Designing a minibinder for an archaeal SRP19

The target is the signal recognition particle 19 kDa protein (SRP19) of an unclassified Candidatus Bathyarchaeota archaeon, possibly just one domain of it. The binding site is mostly loops, with some strand and helix, and mixes charged side chains with prolines and tryptophans.

Target sequence: MMLASNSKSIMPTNRGRIMHKKDKIILWPIYFDAAKTRGQGRRVPKTLAVPSPRIDELKEAVERLGLKYEMLLEASYPKTPWLKTGALLIDRNEKKNDLVKKVAKQLLKLREKFSSK

Starting binder, 67 residues: PITVEVEVDDLKDYGKVTRIVLNRLGLDEDDVAIFPRPGENYIELEIYDVKKDRGYFVRVVDKNAHQ

Structure prediction before any mutation:
């Protein structure tokens, strides 16, 4: 039970008490993967996607957006349970698709930064 | 955590296994994270539902396995 440390307690993570039992949105790297189909898990158009996105890149994108988040280390996306990519829980009360688009755009900016090194 | 056992036809079809488990528990794929622990003749899944803040421990066995 990887999440057992939070199972019975209204205990915040390192972000204070508002991160527990609040509306949270889970984000997976596969949502942004240009090499995947929508059936496989991609949730943005390929023009907003990047090849082989990593959890550390999503973390940086979310941080640049100023969003509160938790990391779910070793978590697997339901359609690919054998791949422990990790995920982010975002503390936001907005439509998931709107948040996903914002993160995708930020991730593209980060990839441009690496490309222009 | 809620503990459940689920029988499936083919343990090696992990995508189908996950779909069966989520359907059986009434869980939305969009709101869960999975922490798998495969075994030799079974799969153990810890599942976290982020909307309900609830955990599940599921043991998935091959329905054709002999006891």

All structures and binding effects here come from computation, not measurement. Every mutation is in the binder, and each trial is built on and compared with the current lead, initially the starting design.

Q: In trial 1, is the R19H and I34P variant a stronger binder than the current lead?

A: No, it is predicted to be weaker. Helix position 19 makes no lasting target contact either way. In strand 2, P34 keeps isoleucine's backbone hydrogen bond to target S76 and its contact with P78, and adds W28. Binder P36 trades target K84 for P81. These contacts do not explain the decline, though proline may strain the strand.

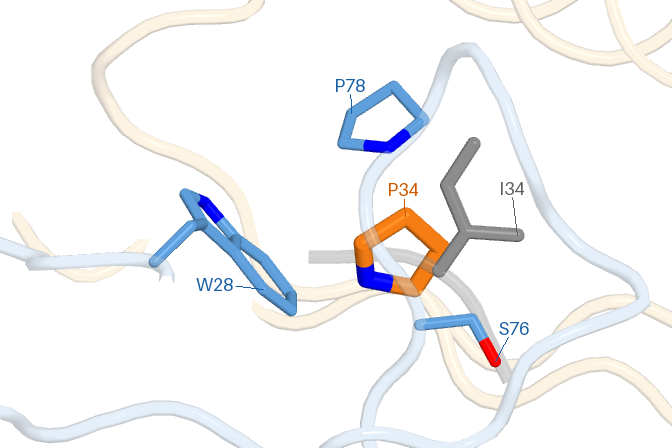
I34P beside target W28, S76 and P78, with the old side chain gray, the new one orange and target residues blue. Only one of the repeated predictions is pictured each time, with dashes for its possible hydrogen bonds; only those that persist from model to model count as bonds in the text.

Q: In trial 2, is the binder worse after E29L and A33L?

A: Yes, it binds worse in the model. Loop residue E29 has a salt bridge to target K79, which leucine cannot make, although it lies against Y77, P78 and K79. In strand 2, L33 extends alanine's contact with target W28 to I26, L72 and L89, while binder V50 loses L89. Lost charge pairing or crowding could be responsible.

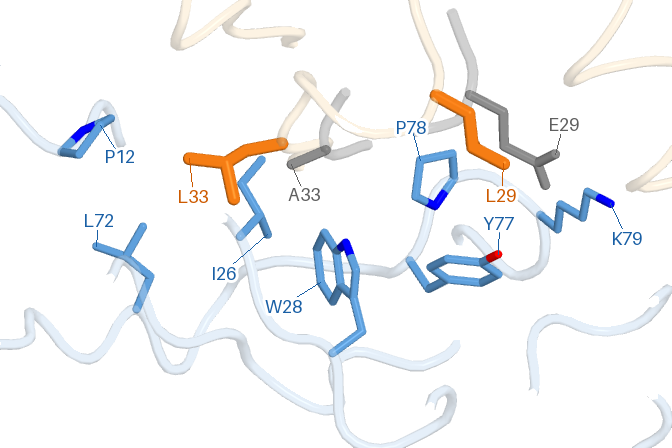
A33L and E29L near target I26, W28, L72, P78 and K79.

Q: Should I worry about Y14V and L22V in trial 3?

A: No, predicted binding is about the same, and the lead stays. Both sit in helix 1. Y14 rests against target P81 and W82, whereas valine reaches only P81. Shortening L22 removes a faint contact with target P78. Neither lost contact appears essential.

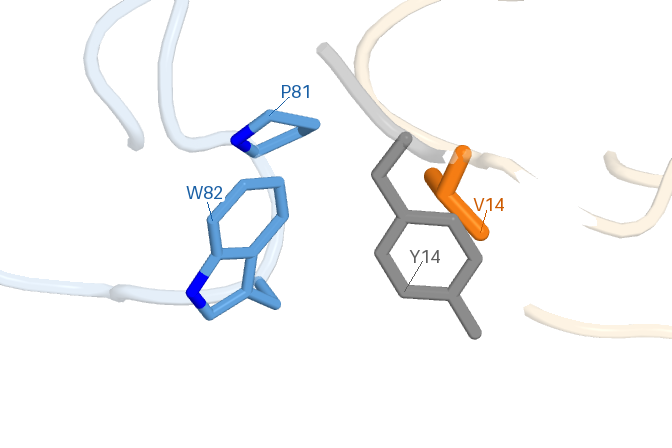
Y14V beside target P81 and W82.

Q: Should I expect T18V and K51R, in trial 4, to leave binding intact or change it?

A: Expect a change for the better, and this variant becomes the current lead. In helix 1, V18 gives up threonine's hydrogen bond to the backbone of target P78 but nestles against both P78 and P81, a nonpolar match for proline rings. Loop residue 51 exchanges a hydrogen bond to the backbone of target K24 for a salt bridge with D23, despite lying near the positive R92. The binder repositions, and its P36 loses target K84. Either mutation could supply the gain.

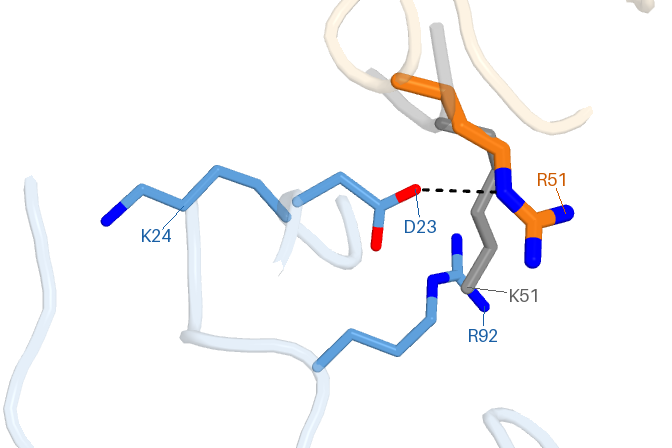
K51R among target D23, K24 and R92.

Q: How does trial 5, D30I with A33Y, rate: helps, hurts or neutral?

A: It hurts predicted binding badly. In the lead, loop residue D30 forms salt bridges with target R43 and K96, and the small A33 sits against target W28. The variant cannot be placed reliably, so its contacts are unknown. Removing an acid from between positive residues and forcing in a large ring are both plausible causes.

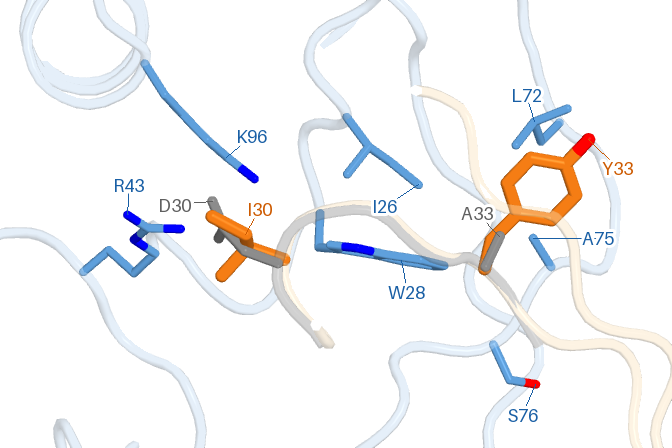
A33Y and D30I laid onto the earlier design's pose, near target W28, R43 and K96.

Q: Does trial 6, V50F with K52Y, give a stronger binder?

A: No, a far weaker one, by prediction. In this loop, F50 adds target I26 to valine's contacts with K24 and L89, and Y52 reaches target M19 and H20, where lysine had no regular partner. But the binder moves, and its D30 loses both its salt bridge and its backbone hydrogen bond to target K96. The rings may gain local contact at the expense of that anchor.

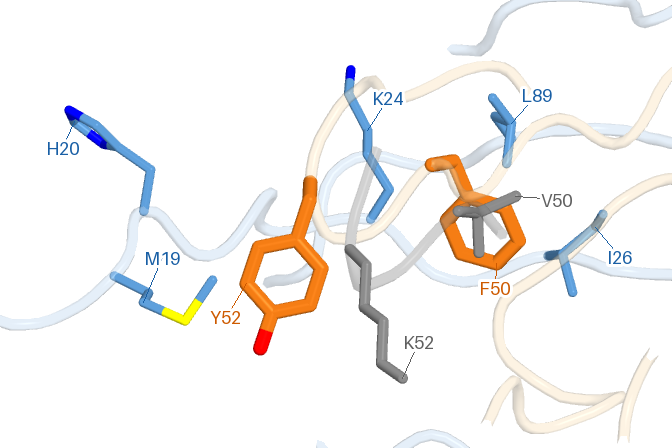
V50F and K52Y with target M19, H20, K24, I26 and L89.

Q: In trial 7, do E29G and I34L make the binder worse?

A: No, modelled binding is about the same, so neither is kept. G29 loses the salt bridge to target K79 and only grazes P78. L34 retains the backbone bond to target S76 and adds P81. As the binder resettles, its D31 gains a salt bridge with target K96. The E29 bridge thus seems dispensable here, perhaps because other contacts compensate.

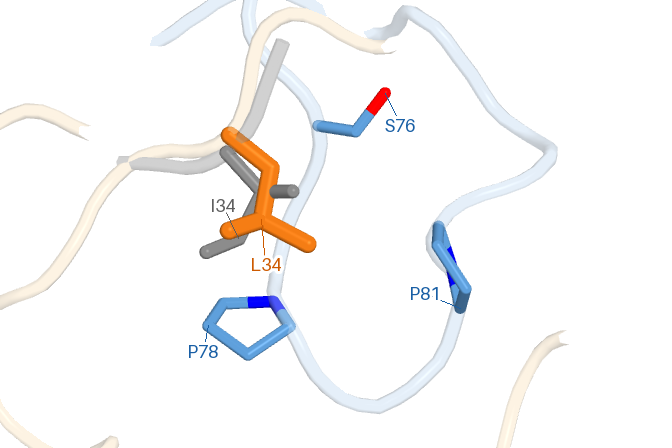
I34L beside target S76, P78 and P81.

Q: Are F35L and R51Y, in trial 8, cause for concern?

A: Yes, binding is predicted to worsen. In strand 2, F35 lies against target E74 and A75, while leucine touches I10, E74 and K84. Y51 still meets target D23 but has no charge for a salt bridge. The repositioned binder picks up contacts with target K8, S9 and M11, which apparently do not offset the losses.

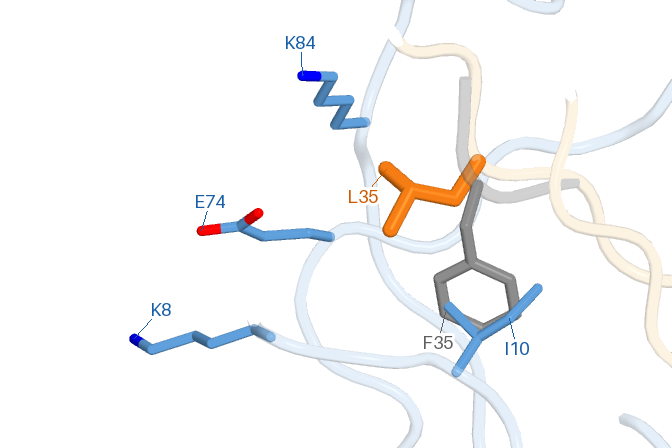
F35L with target K8, I10, E74 and K84, the old binder laid onto the new pose.

Q: Will I34Y and P36Y, in trial 9, preserve binding or change it?

A: They change it, much for the worse in the prediction. Y34 keeps the backbone bond to target S76 but no longer nestles against that residue, and Y36 adds target W82 to proline's contact with P81. The binder is displaced, with its V18 losing target P81 and its E29 losing K79. The paired rings may be too bulky for this strand.

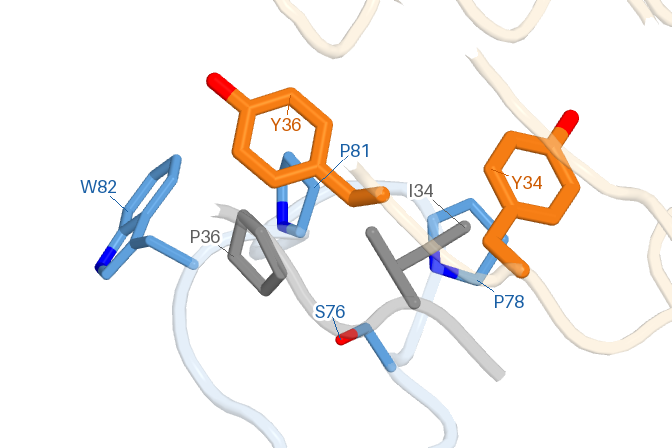
I34Y and P36Y with target S76, P78, P81 and W82.

Q: What is the rating for R19E and V50A in trial 10?

A: Neutral, as computed, and the lead is unchanged. Position 19 stays clear of the target despite the charge reversal. A50 loses target L89 but, in an adjusted pose, touches I26 and forms a backbone hydrogen bond with K24. Binder Y48 takes over L89, which may explain why a smaller residue is tolerated.

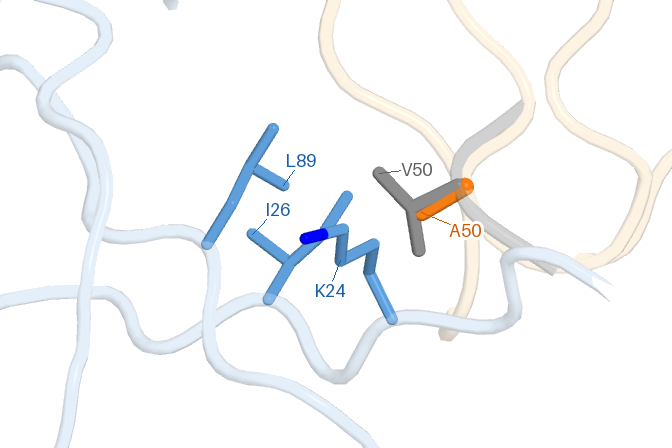
V50A with target K24, I26 and L89, the old binder laid onto the new pose.

Q: Is the trial 11 variant, E29W with D30M, stronger than the current lead?

A: No, it is modelled as weaker. W29 still lies along target P78 and K79, without the salt bridge. M30 only brushes target I26, R43 and K96, giving up aspartate's salt bridges and backbone hydrogen bond. Since trial 7 tolerates losing E29, the loss of D30 is the likelier cause, though tryptophan's bulk could contribute.

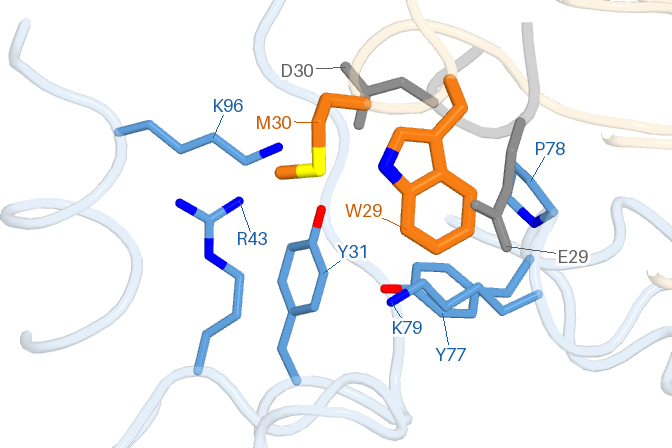
D30M and E29W near target R43, P78, K79 and K96.

Q: Is binding worse after E29Y and R51H in trial 12?

A: Yes, it is predicted to be worse. Y29 keeps contact with target P78 and K79 but cannot pair charges. The shorter, mostly neutral H51 loses target D23 and R92 and just skims K22 as the binder shifts. As in trial 8, the decline accompanies loss of the bridge to D23.

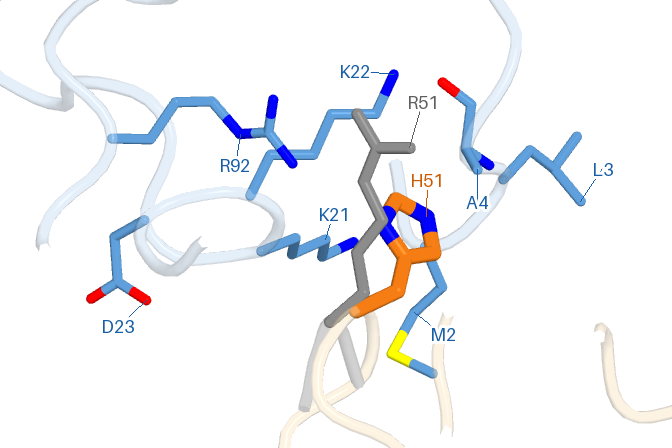
R51H near target K21, K22, D23 and R92.

Q: Should I be nervous about G15E and I34V in trial 13?

A: No, they are expected to enhance binding, and both enter the current lead. In helix 1, G15 only grazes target K79, P81 and W82, whereas glutamate lies against K79, though without a salt bridge. V34 keeps the backbone bond to target S76 and the contact with P78, and binder Y14 loses target P81. Glutamate suits a helix and valine a strand, which may help, but the contacts alone do little to explain the gain.

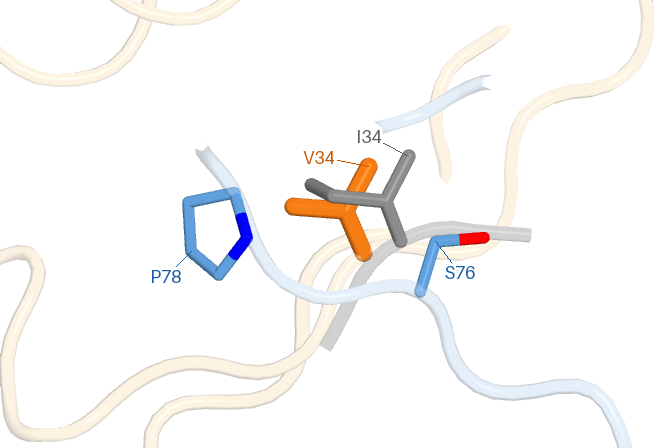
I34V beside target S76 and P78.

Q: In trial 14, should I expect P36M and G39K to leave binding intact or alter it?

A: They alter it for the better in the model, giving a new current lead. M36 spans target P81 and W82, where proline meets only P81. Loop position 39 has no persistent target contact before or after. The binder adjusts, bringing its V34 snugly against target S76. Tyrosine reaches the same residues from position 36 in trial 9, so reach alone is not enough. Methionine's flexibility may fit better, but the accompanying mutations differ too.

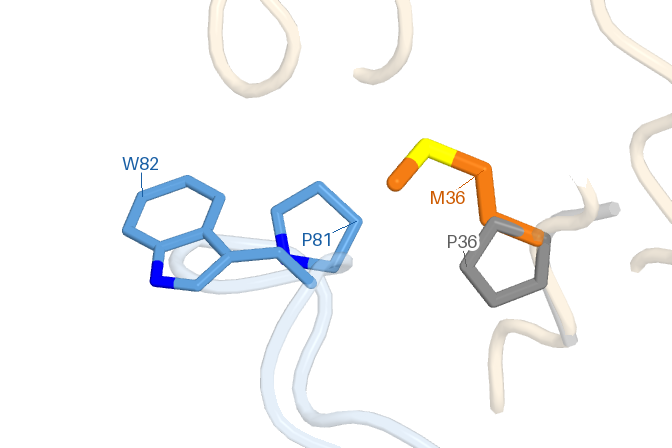
P36M with target P81 and W82, the old binder laid onto the new pose.

Q: Do E15G and V18T, in trial 15, help, hurt or make no difference?

A: They are predicted to be neutral, so E15 and V18 remain. G15 returns to faint contacts, T18 keeps target P78 but not P81, and binder M36 loses target W82. Undoing these earlier mutations costs little, hinting that their partners, K51R and I34V, matter more, though neither is tested alone.

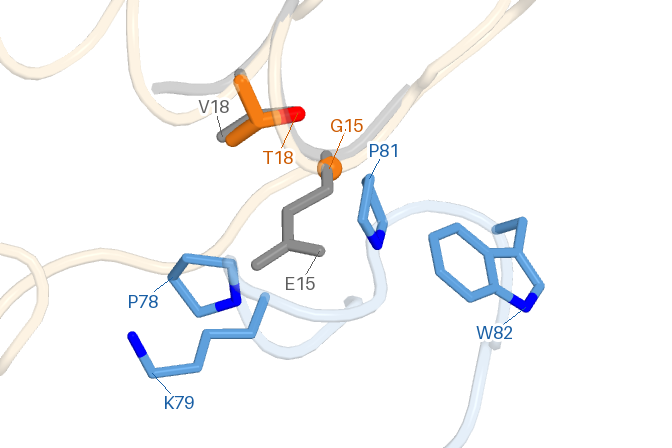
E15G and V18T with target P78, K79, P81 and W82.

Q: Does trial 16, V18M with R51W, strengthen binding?

A: No, it weakens computed binding. M18 keeps target P81 but loses P78. W51 abandons the salt bridge with target D23 and lies against K21 and K22 instead. The binder moves, with its D53 losing target K21 and its E15 trading K79 for W82. Again, a ring seems a poor substitute for arginine.

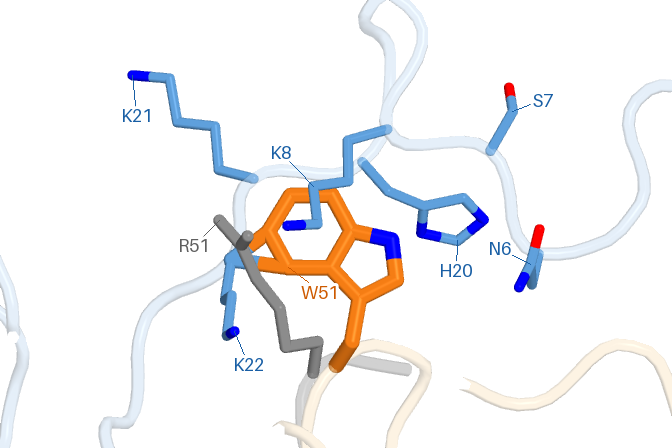
R51W near target H20, K21 and K22, the old binder laid onto the new pose.

Q: Is the binder worse off with V34A and D53R in trial 17?

A: No, predicted binding is about equal, and the lead stands. A34 loses target P78 but keeps the backbone bond to S76. In strand 4, D53R replaces a salt bridge to target K21 with a positive charge near K24. That looks unfavorable, and the contacts do not show why it is tolerated.

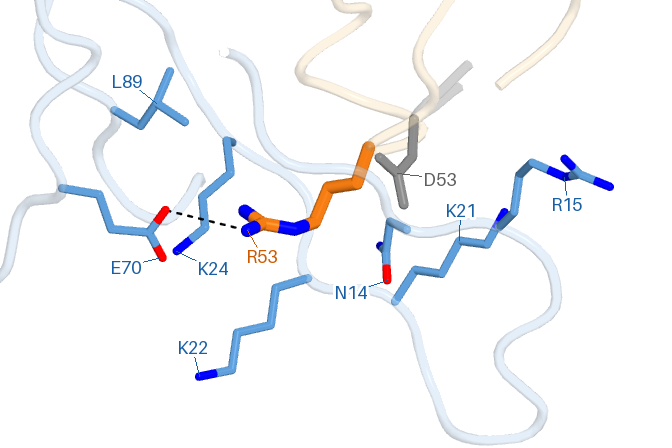
D53R near target K21, K22 and K24.

Q: Need I worry about F35I and F57D in trial 18?

A: No, they seem to leave modelled binding alone, and are not adopted. I35 keeps target E74 and exchanges A75 for I10, which binder E46 now also contacts. Position 57, in strand 4, stays off the target. An aromatic ring at 35 appears optional, which points toward R51Y as the larger problem in trial 8.

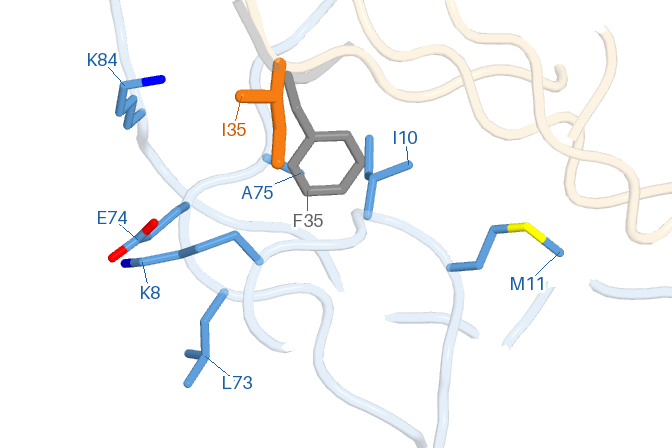
F35I near target I10, E74, A75 and K84.

Q: Should I expect E29N and A33F, in trial 19, to maintain binding or change it?

A: Expect a change for the worse. N29 loses the salt bridge and hardly reaches target P78 and K79. F33 adds target L72 and A75 to W28, but the binder shifts, with its V34 losing target P78 and its V50 losing L89. This echoes trial 2 and suggests crowding at 33, although position 29 changes both times.

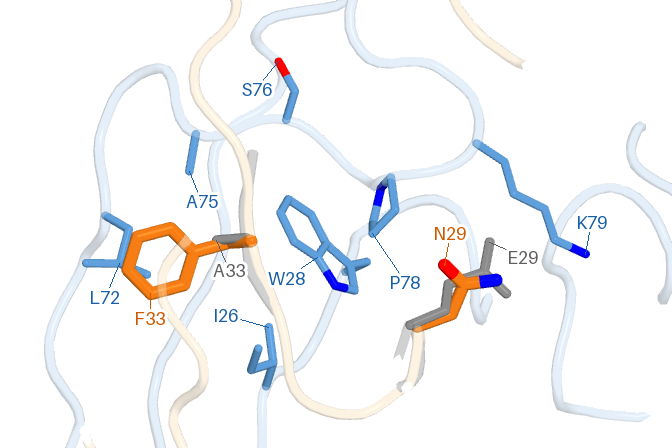
A33F and E29N near target W28, L72, A75, P78 and K79.

The best design overall comes from trial 14. It carries G15E, T18V, I34V, P36M, G39K and K51R, and is predicted to bind far better than the start, with a confidently modelled interface.

Final sequence: PITVEVEVDDLKDYEKVVRIVLNRLGLDEDDVAVFMRPKENYIELEIYDVRKDRGYFVRVVDKNAHQ

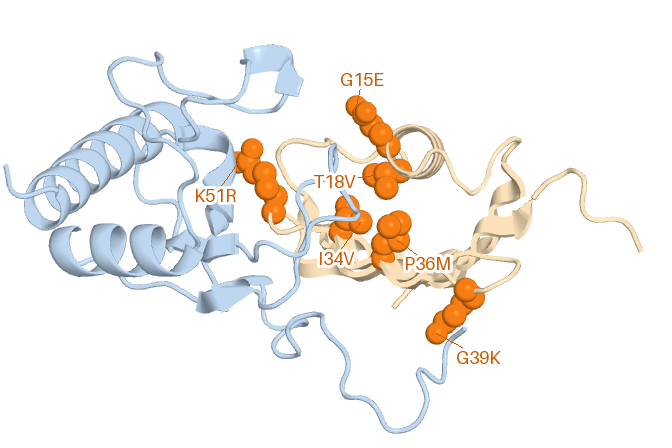
The final complex, with the target pale blue, the binder pale orange and side chains that differ from the start as orange spheres.

Q: What does this target want from a binder?

A: The predictions favor an acid at binder position 30, facing target R43 and K96, and arginine at 51, paired with target D23. Between them, strand 2 bonds through the backbone of residue 34 to target S76. It does best with alanine at 33 against target W28, a modest aliphatic residue such as valine at 34, a hydrophobic residue at 35 beside target E74, and methionine at 36 over target P81 and W82. Valine or alanine suits position 50, near target K24 and I26.

Binder positions 14, 15, 18 and 53 look more forgiving. E29 is a sensible partner for target K79, though glycine is tolerated in one combination. The predictions disfavor removing the charge at 30 or 51, enlarging 33, proline at 34, and paired aromatic rings at 34 and 36 or at 50 and 52. Because the mutations all come in pairs, these preferences are inferences, but added bulk repeatedly brings new contacts along with weaker predicted binding.